# Substitutions in a nanobody designed against a PIN domain nuclease

The binder covered a surface of helices and connecting loops on a PIN domain nuclease from Pseudomonadota, part of a toxin-antitoxin system. This surface was rich in leucine, alanine and valine, with a few acidic side chains among them. Every structure and change in binding described here was computed, and none was measured.

Target sequence: MRLLLDTHILLWLAGNDPRLPKTVLQLVEDTRNTLVFSAASMWEIAVKRSRGRPDFPHDAPVIRQALLDAGYQELAIDSHHAMASTELPKIHGDPFDRILIAQAQLGGMVLVTADQTVARYPGAIKLV

Starting nanobody: EVQLVESGGGLVQPGGSLTLSCAASGFTIRRFAMAWYRQAPGKKRELVAAIKGLDNTEYMDSVKGRFTISRDNAKNSVYLQMNSLRAEDTAVYYCARRLLSTGTVLSWGQGTLVTVSS

Backbone model:
């Protein structure tokens, strides 16, 4: 399966965060899955870093390279993604999450998330 | 249960060679960054070599050209070929599992001693 990993999942993977669900480790370990991350998540990580959280040790460039080295595929944002994100039902307001939902729907990917609000959207969403 | 079991350590003369092996169980090594670390007495544990999900490799500067990390996914095992050994390579060598290169080590082996001495 092609799995689009949301930003929190990527951060938990990068930091070996104990909040990372065992189900995500199983998905990542399964070589039948293609692991995908969005440029939108790299943008969100860069924004979060710029806000100066002392317990966030990773830069977006560092995380991006670690993901690429591990064989994850990067997904660019195009104008179809951006336009589709504005047409989603008003269930979730975060523009980064709305881009991810739109990208998963348009690309036929399974969006992996721990956010119950994101999981209310139509499409293939794996709530973990 | 995750286990990493090192073998192949021993006493060797300067200029000699050894092959270290790490047998993994309880997980599949294919999607992890696997690594060898070493620790000499009184020194910090240091990364020696790593092999990542696309088999791209990384080495500390002092071992480049002398050491080669490899893996066999079918045997769920990681190897370190050590050539042209020097006295400063004397250490306990640890196999390690990492999820991504940015995180801490998830799992350590028990270690295997390598002694390079005349």
């Amino acid at each position: 399966m092609r799995l689009l990993l949301d930003t929190h999942i990527l951060l938990w993977l990068a930091g070996n965060d104990p909040r990372l669900p065992k189900t995500v480790l199983q998905l990542v370990e399964d070589t039948r899955n293609t692991l995908v991350f969005s440029a939108a998540s790299m943008w969100e990580i860069a924004v979060k870093r710029s806000r100066g959280r002392p317990d966030f040790p990773h830069d977006a460039p560092v995380i991006r390279q670690a993901l690429l080295d591990a064989g994850y595929q990067e997904l660019a944002i195009d104008s179809h993604h951006a336009m589709a994100s504005t047409e989603l039902p008003k269930i979730h307001g975060d523009p980064f999450d709305r881009i991810l939902i739109a990208q998963a729907q348009l690309g036929g990917m399974v969006l992996v998330t721990a956010d119950q609000t994101v999981a209310r959207y139509p499409g293939a969403i794996k709530l973990v | 249960e995750v286990q990493l079991v090192e073998s192949g350590g021993g006493l060797v003369q300067p200029g000699g060679s050894l092959t270290l092996s790490c047998a993994a169980s309880g997980f599949t090594i294919r999607r992890f960054a696997m690594a060898w670390y070493r620790q000499a007495p009184g020194k910090k544990r240091e990364l020696v070599a790593a092999i990542k999900g696309l088999d791209n490799t990384e080495y500390m500067d002092s071992v480049k050209g002398r050491f080669t990390i490899s893996r066999d996914n079918a045997k769920n095992s990681v190897y370190l070929q050590m050539n042209s050994l020097r006295a400063e390579d004397t250490a306990v060598y640890y196999c390690a599992r990492r999820l991504l290169s940015t995180g801490t080590v998830l799992s350590w082996g028990q270690g295997t001693l390598v002694t390079v001495s005349s």

Residues were numbered sequentially along each chain, not by an antibody scheme. At the start, the binder's CDR1 lay against target residues Val28 to Leu35, CDR2 met Asp69 and Gly71, and CDR3 covered a patch that included Leu13, Ala14, Leu25 and Val62. Each design made one substitution in the parent, meaning the best design up to that point.

1. Arginine 30 to tyrosine, in CDR1. The arginine had rested against target Thr31. The variant's predicted grip on the target was looser than before. Tyr30 only grazed Thr31, and binder Arg31 and Leu54 lost their packing against target Val28 and Gly71, respectively. The ring may have unsettled the neighbouring contacts.

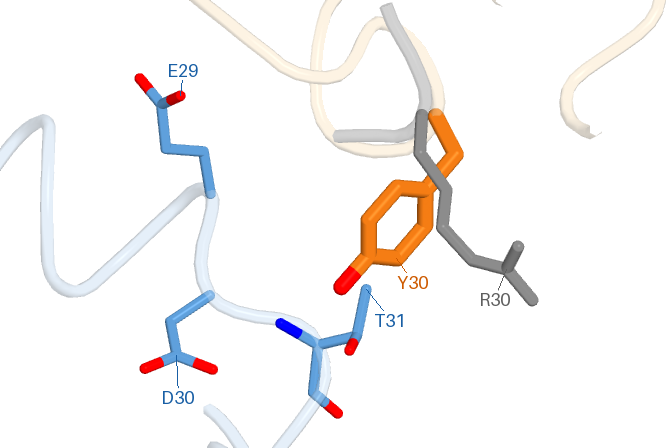
Arginine 30 (gray) to tyrosine (orange), with target Glu29, Asp30 and Thr31 in blue. Each close-up shows one of several predicted models, with close polar atoms joined by dashes; only those that persist from model to model count as bonds in the text.

2. Leucine 99 to asparagine, in CDR3. The leucine had packed against target Leu13 and Leu25. The computed effect was strongly unfavorable for binding. The variant could not be placed reliably on the target, so its contacts were unknown. A polar amide was probably a poor match for two hydrocarbon side chains.

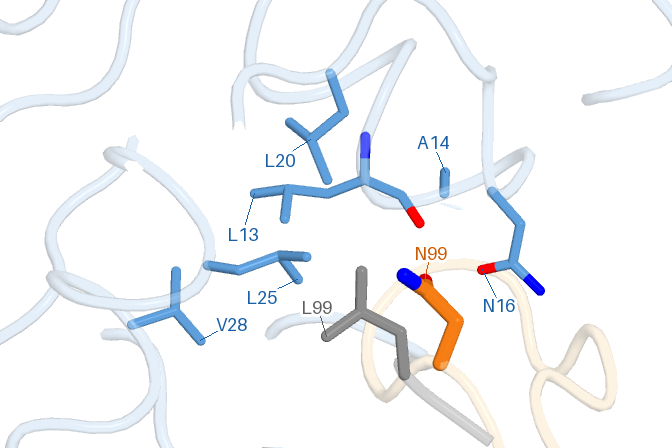
Leucine 99 to asparagine, with the variant laid onto the parent's pose near target Leu13, Leu20 and Leu25.

3. Serine 101 to leucine, in CDR3. The serine had made only glancing contact with target Ala66. Modelled against the target, this was a large improvement, and it became the parent. Leu101 nestled among target Ala14, His58, Val62, Ile63 and Ala66, and formed a backbone-to-backbone hydrogen bond with Ala14. The binder also shifted: its Arg30 left target Thr31 for Asp69 and Ala70, its Phe32 reached Leu25, and its Thr28 and Arg31 each gave up a contact with Glu29. Filling a largely nonpolar hollow was the likely source of the gain, though the new pose may have contributed.

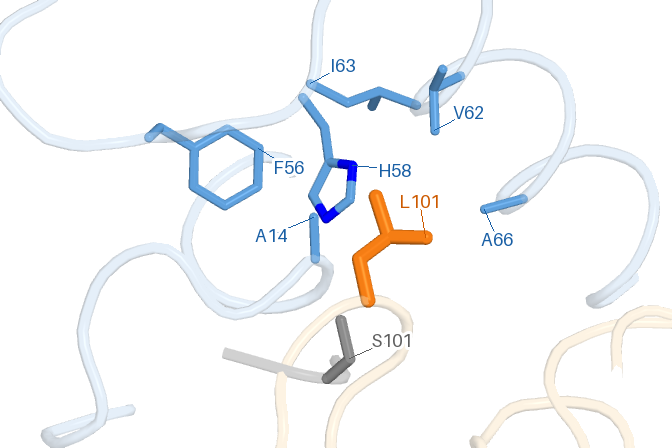
Serine 101 to leucine, with the old binder laid onto the new pose beside target Ala14, His58, Val62, Ile63 and Ala66.

4. Leucine 106 to arginine, in CDR3. In the new parent, this leucine just brushed target Leu25. The prediction flagged a possible large loss of affinity. Arg106 only skimmed target Asp17 and Leu25, while binder Phe32 gained contact with target Glu29. The substitution may have put a charge beside a nonpolar surface without a salt bridge to compensate.

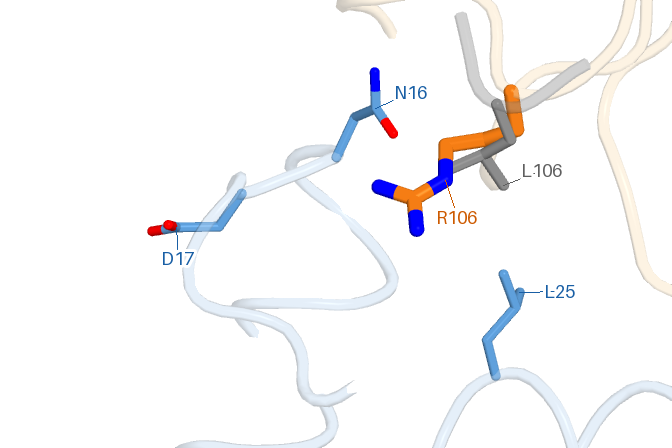
Leucine 106 to arginine, with target Asn16, Asp17 and Leu25.

5. Leucine 106 to tryptophan. The starting point was again a light contact with target Leu25. The modelled grip was far looser than the parent's. Trp106 did pack against target Leu20 and Leu25, so the contacts did not explain the result. One possibility was that the loop accommodated long or bulky side chains poorly here, which would also fit the arginine result.

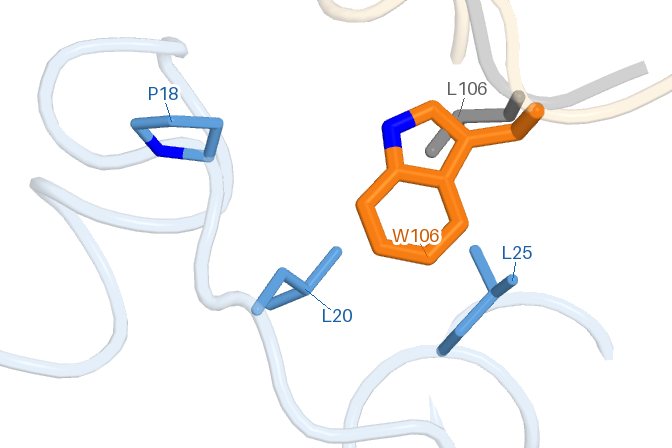
Leucine 106 to tryptophan, with target Pro18, Leu20 and Leu25.

6. Leucine 101 to glycine. The leucine had filled the hollow lined by target Ala14, His58, Val62, Ile63 and Ala66. The predicted effect on binding was unfavorable. Gly101 made only faint contact with target Leu13 through Asn16, the hydrogen bond to Ala14 disappeared, and neighbouring CDR3 residues traded contacts. Removing the side chain probably emptied the hollow and made the loop more flexible.

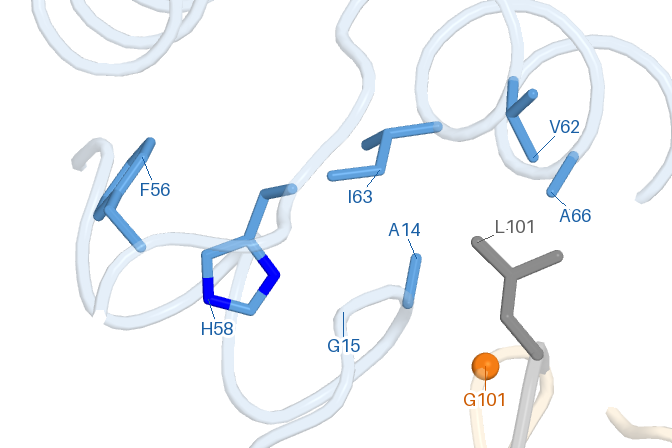
Leucine 101 to glycine, with target Ala14, His58, Val62, Ile63 and Ala66.

7. Leucine 99 to serine. In this parent, the leucine lay against target Leu13 and Gly15. Computed binding showed a large regression from the parent. As with asparagine, no dependable placement on the target emerged. Two polar side chains had now given the same result in different parents, suggesting that CDR3 needed a nonpolar residue here to seat itself.

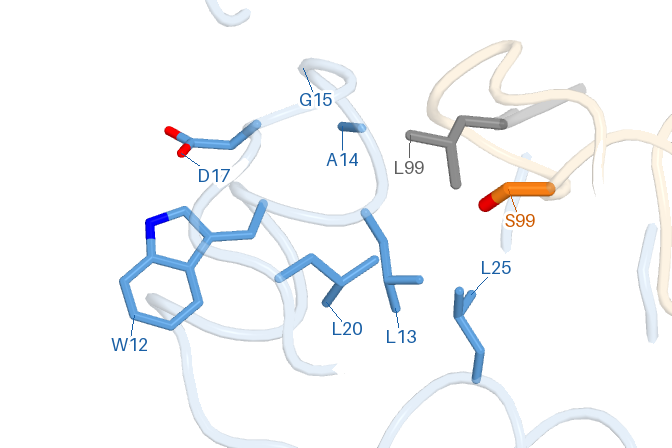
Leucine 99 to serine, with target Leu13, Gly15 and Leu20.

8. Arginine 97 to serine, in CDR3. The arginine had formed a salt bridge with target Glu29. The model pointed to a steep drop in affinity. Ser97 made no lasting contact with the target. Binder Thr28 and Phe32 gained packing against target Thr31 and Glu29, respectively, but this apparently could not replace the charge pair.

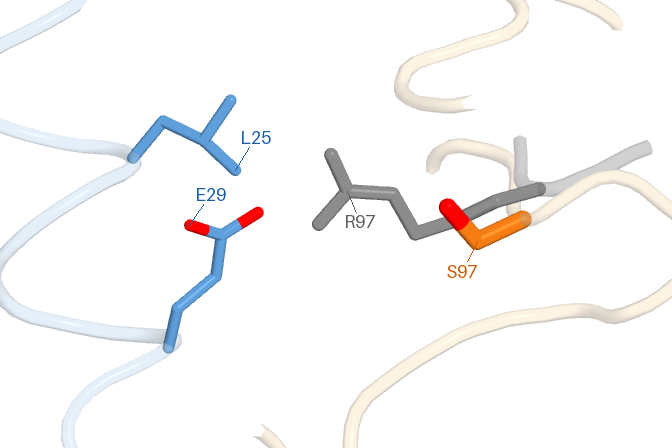
Arginine 97 to serine, with target Leu25 and Glu29.

9. Arginine 97 to glutamine. The same salt bridge to target Glu29 was involved. This variant's expected hold on the target was looser than the parent's. Gln97 hydrogen-bonded to Glu29, and binder Phe32 and Leu106 settled against target Glu29 and Leu25. The setback was smaller than with serine, plausibly because a neutral amide preserved part of the interaction.

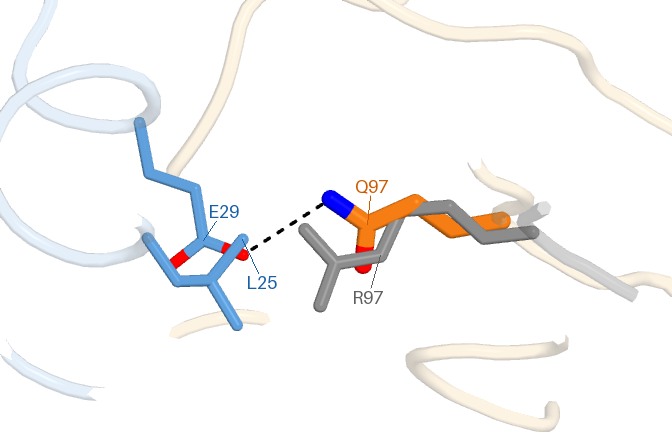
Arginine 97 to glutamine, with target Leu25 and Glu29.

10. Leucine 101 to methionine. The leucine had touched target Ala14, His58, Val62, Ile63 and Ala66. The modelled effect was unfavorable for binding. Met101 kept the backbone hydrogen bond and the packing against Ala14 and Val62, but no longer pressed on His58, Ile63 or Ala66. Nonpolar character alone seemed insufficient, and branched leucine probably fitted better than a flexible, unbranched chain.

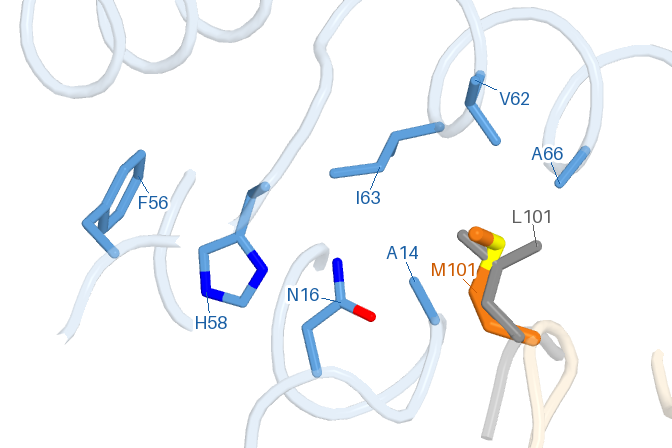
Leucine 101 to methionine, with target Ala14, His58, Val62, Ile63 and Ala66.

11. Threonine 28 to isoleucine, in CDR1. The threonine had scarcely reached target Thr31. In the prediction, the design was a step back from the parent. Ile28 packed more fully against Thr31 and no other contact changed, so the contacts offered no reason for the decline.

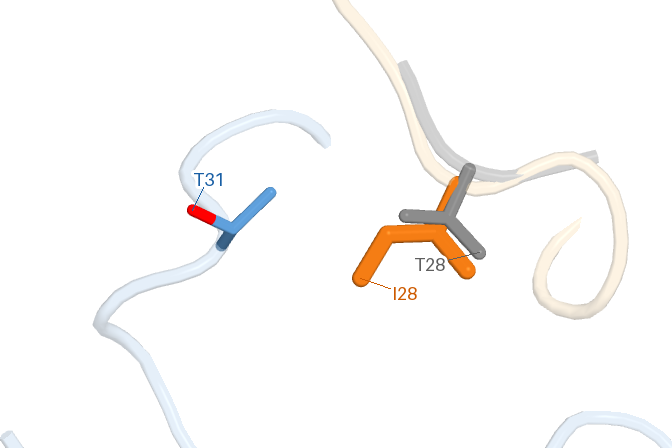
Threonine 28 to isoleucine, with target Thr31.

12. Phenylalanine 27 to tyrosine, in CDR1. The ring had leaned on target Glu29. The computation flagged a possible loss of affinity. Tyr27 kept that contact, but binder Arg30 lost its hydrogen bond to the backbone of target Asp69 and its packing against Ala70. Binder Arg31 gained contacts with target Tyr72, as did binder Thr28 with target Thr31. The added hydroxyl may have nudged CDR1 into a less useful arrangement.

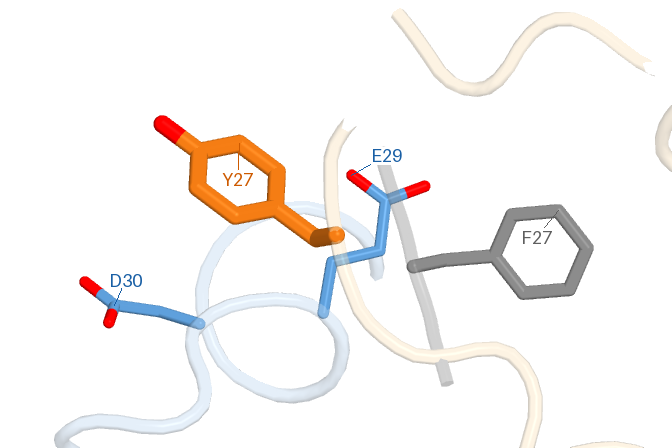
Phenylalanine 27 to tyrosine, with target Glu29 and Asp30.

13. Arginine 30 to glycine. The arginine had hydrogen-bonded to the backbone of target Asp69 and lain against Ala70. The predicted grip was much looser than before. Gly30 hardly reached either residue, although binder Phe32 gained contact with target Glu29. Together with the tyrosine result in the earlier pose, this suggested that the position suited arginine's flexible reach and polar tip.

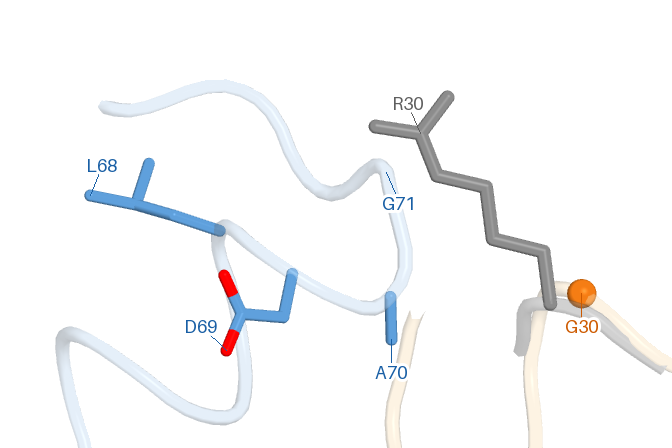
Arginine 30 to glycine, with target Leu68, Asp69, Ala70 and Gly71.

14. Leucine 99 to proline. The leucine had sat against target Leu13 and Gly15. The computed effect was favorable for binding, and this design, which retained Leu101, became the parent. Pro99 packed only against Gly15, but binder Thr102 gained a backbone-to-backbone hydrogen bond with target Ala14, and binder Leu106 met target Leu20. Unlike asparagine or serine, proline kept the position nonpolar, and its ring may have held CDR3 in a shape that matched the target backbone.

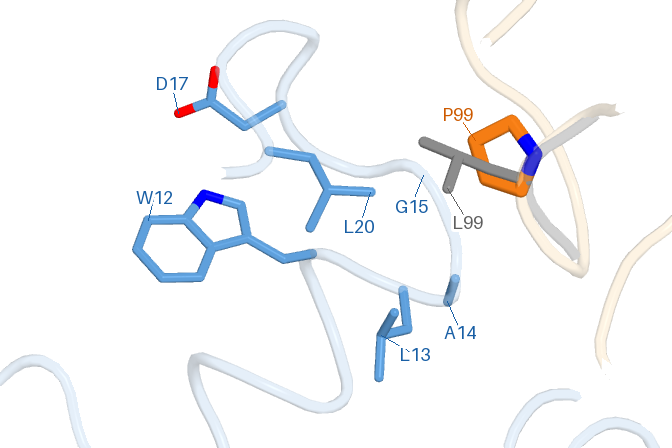
Leucine 99 to proline, with target Leu13, Ala14, Gly15 and Leu20.

15. Leucine 54 to isoleucine, in CDR2. The leucine had rested on target Asp69. Modelled binding showed essentially no change from the parent, which was kept. Ile54 made the same contact, so this site appeared indifferent to where the side chain branched.

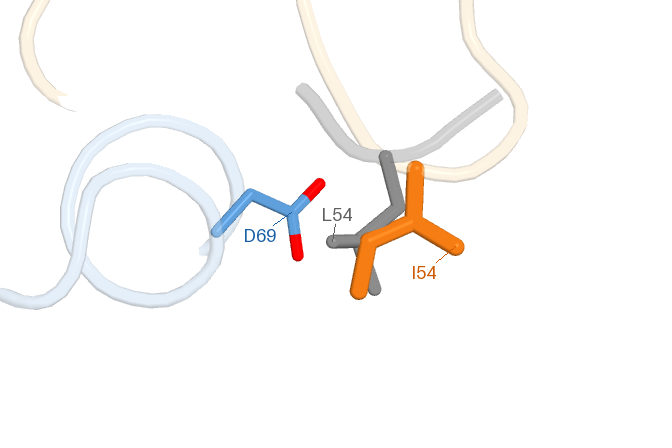
Leucine 54 to isoleucine, with target Asp69.

16. Arginine 97 to leucine. In the parent, the arginine still paired with target Glu29. The prediction signalled a large fall in affinity. Leu97 merely grazed target Leu25, and binder Arg30 lost its hydrogen bond to target Asp69. New contacts elsewhere, with target Glu29, Leu67 and Tyr72, did not make up the difference. As with serine, the likely cause was that Glu29 had lost its polar partner.

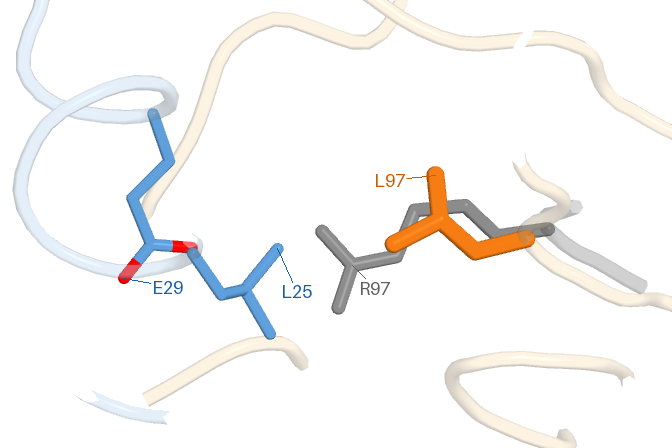
Arginine 97 to leucine, with target Leu25 and Glu29.

17. Threonine 28 to leucine. In this parent, the threonine packed against target Thr31. The predicted grip was about as tight as before, and the parent was kept. Leu28 also lay against Thr31, so the larger side chain seemed to find nothing more to engage.

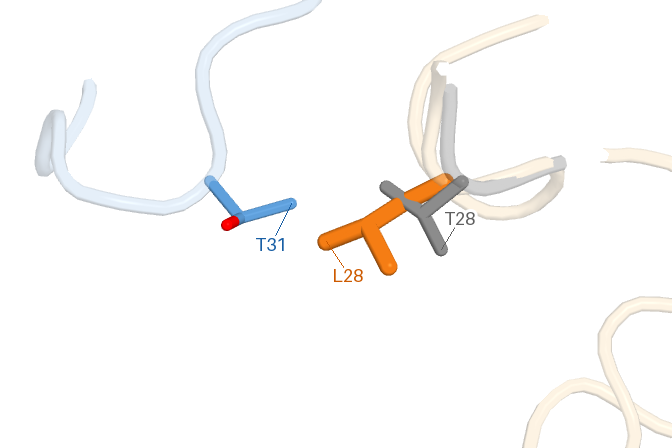
Threonine 28 to leucine, with target Thr31.

The best design overall was design 14, which carried serine 101 to leucine and leucine 99 to proline. Its predicted binding was far better than that of the starting nanobody, and its interface was modelled with confidence.

Final sequence: EVQLVESGGGLVQPGGSLTLSCAASGFTIRRFAMAWYRQAPGKKRELVAAIKGLDNTEYMDSVKGRFTISRDNAKNSVYLQMNSLRAEDTAVYYCARRPLLTGTVLSWGQGTLVTVSS

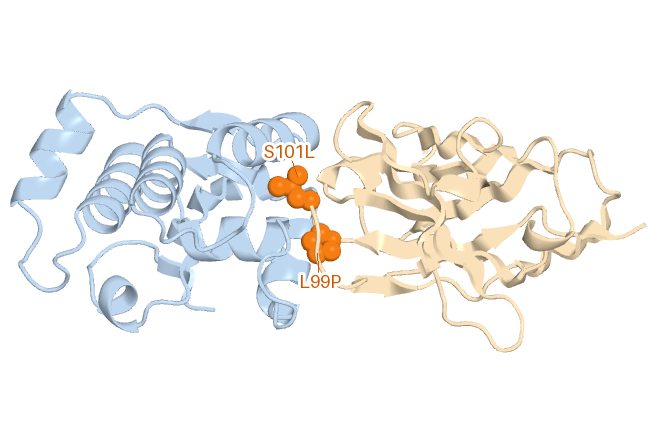
The whole final complex, with the target in pale blue, the binder in pale orange and the substituted side chains, Pro99 and Leu101, as orange spheres.

On this target, the predictions favored a CDR3 that combined nonpolar fit with backbone pairing. Leucine at binder position 101 filled the hollow between target Ala14 and the helix bearing Val62, Ile63 and Ala66, and outperformed serine, glycine and methionine. Position 99 did best with proline and next best with leucine. In the final design, binder residues 100 to 102 also hydrogen-bonded through their backbone to target Leu13 and Ala14.

The predictions also favored arginine at binder position 97, opposite target Glu29, and at position 30, reaching the backbone of target Asp69. Binder Arg31 bonded to the backbone of target Val28, Asp30 and Asn33, although no substitution tested it. Binder position 54 tolerated isoleucine, and position 28 tolerated leucine, though isoleucine there had fared worse in an earlier parent.

The computed results argued against small polar residues at binder position 99, uncharged ones at 97, glycine or tyrosine at 30, tyrosine at 27, and arginine or tryptophan at 106. Extra contact alone did not reliably improve predicted binding.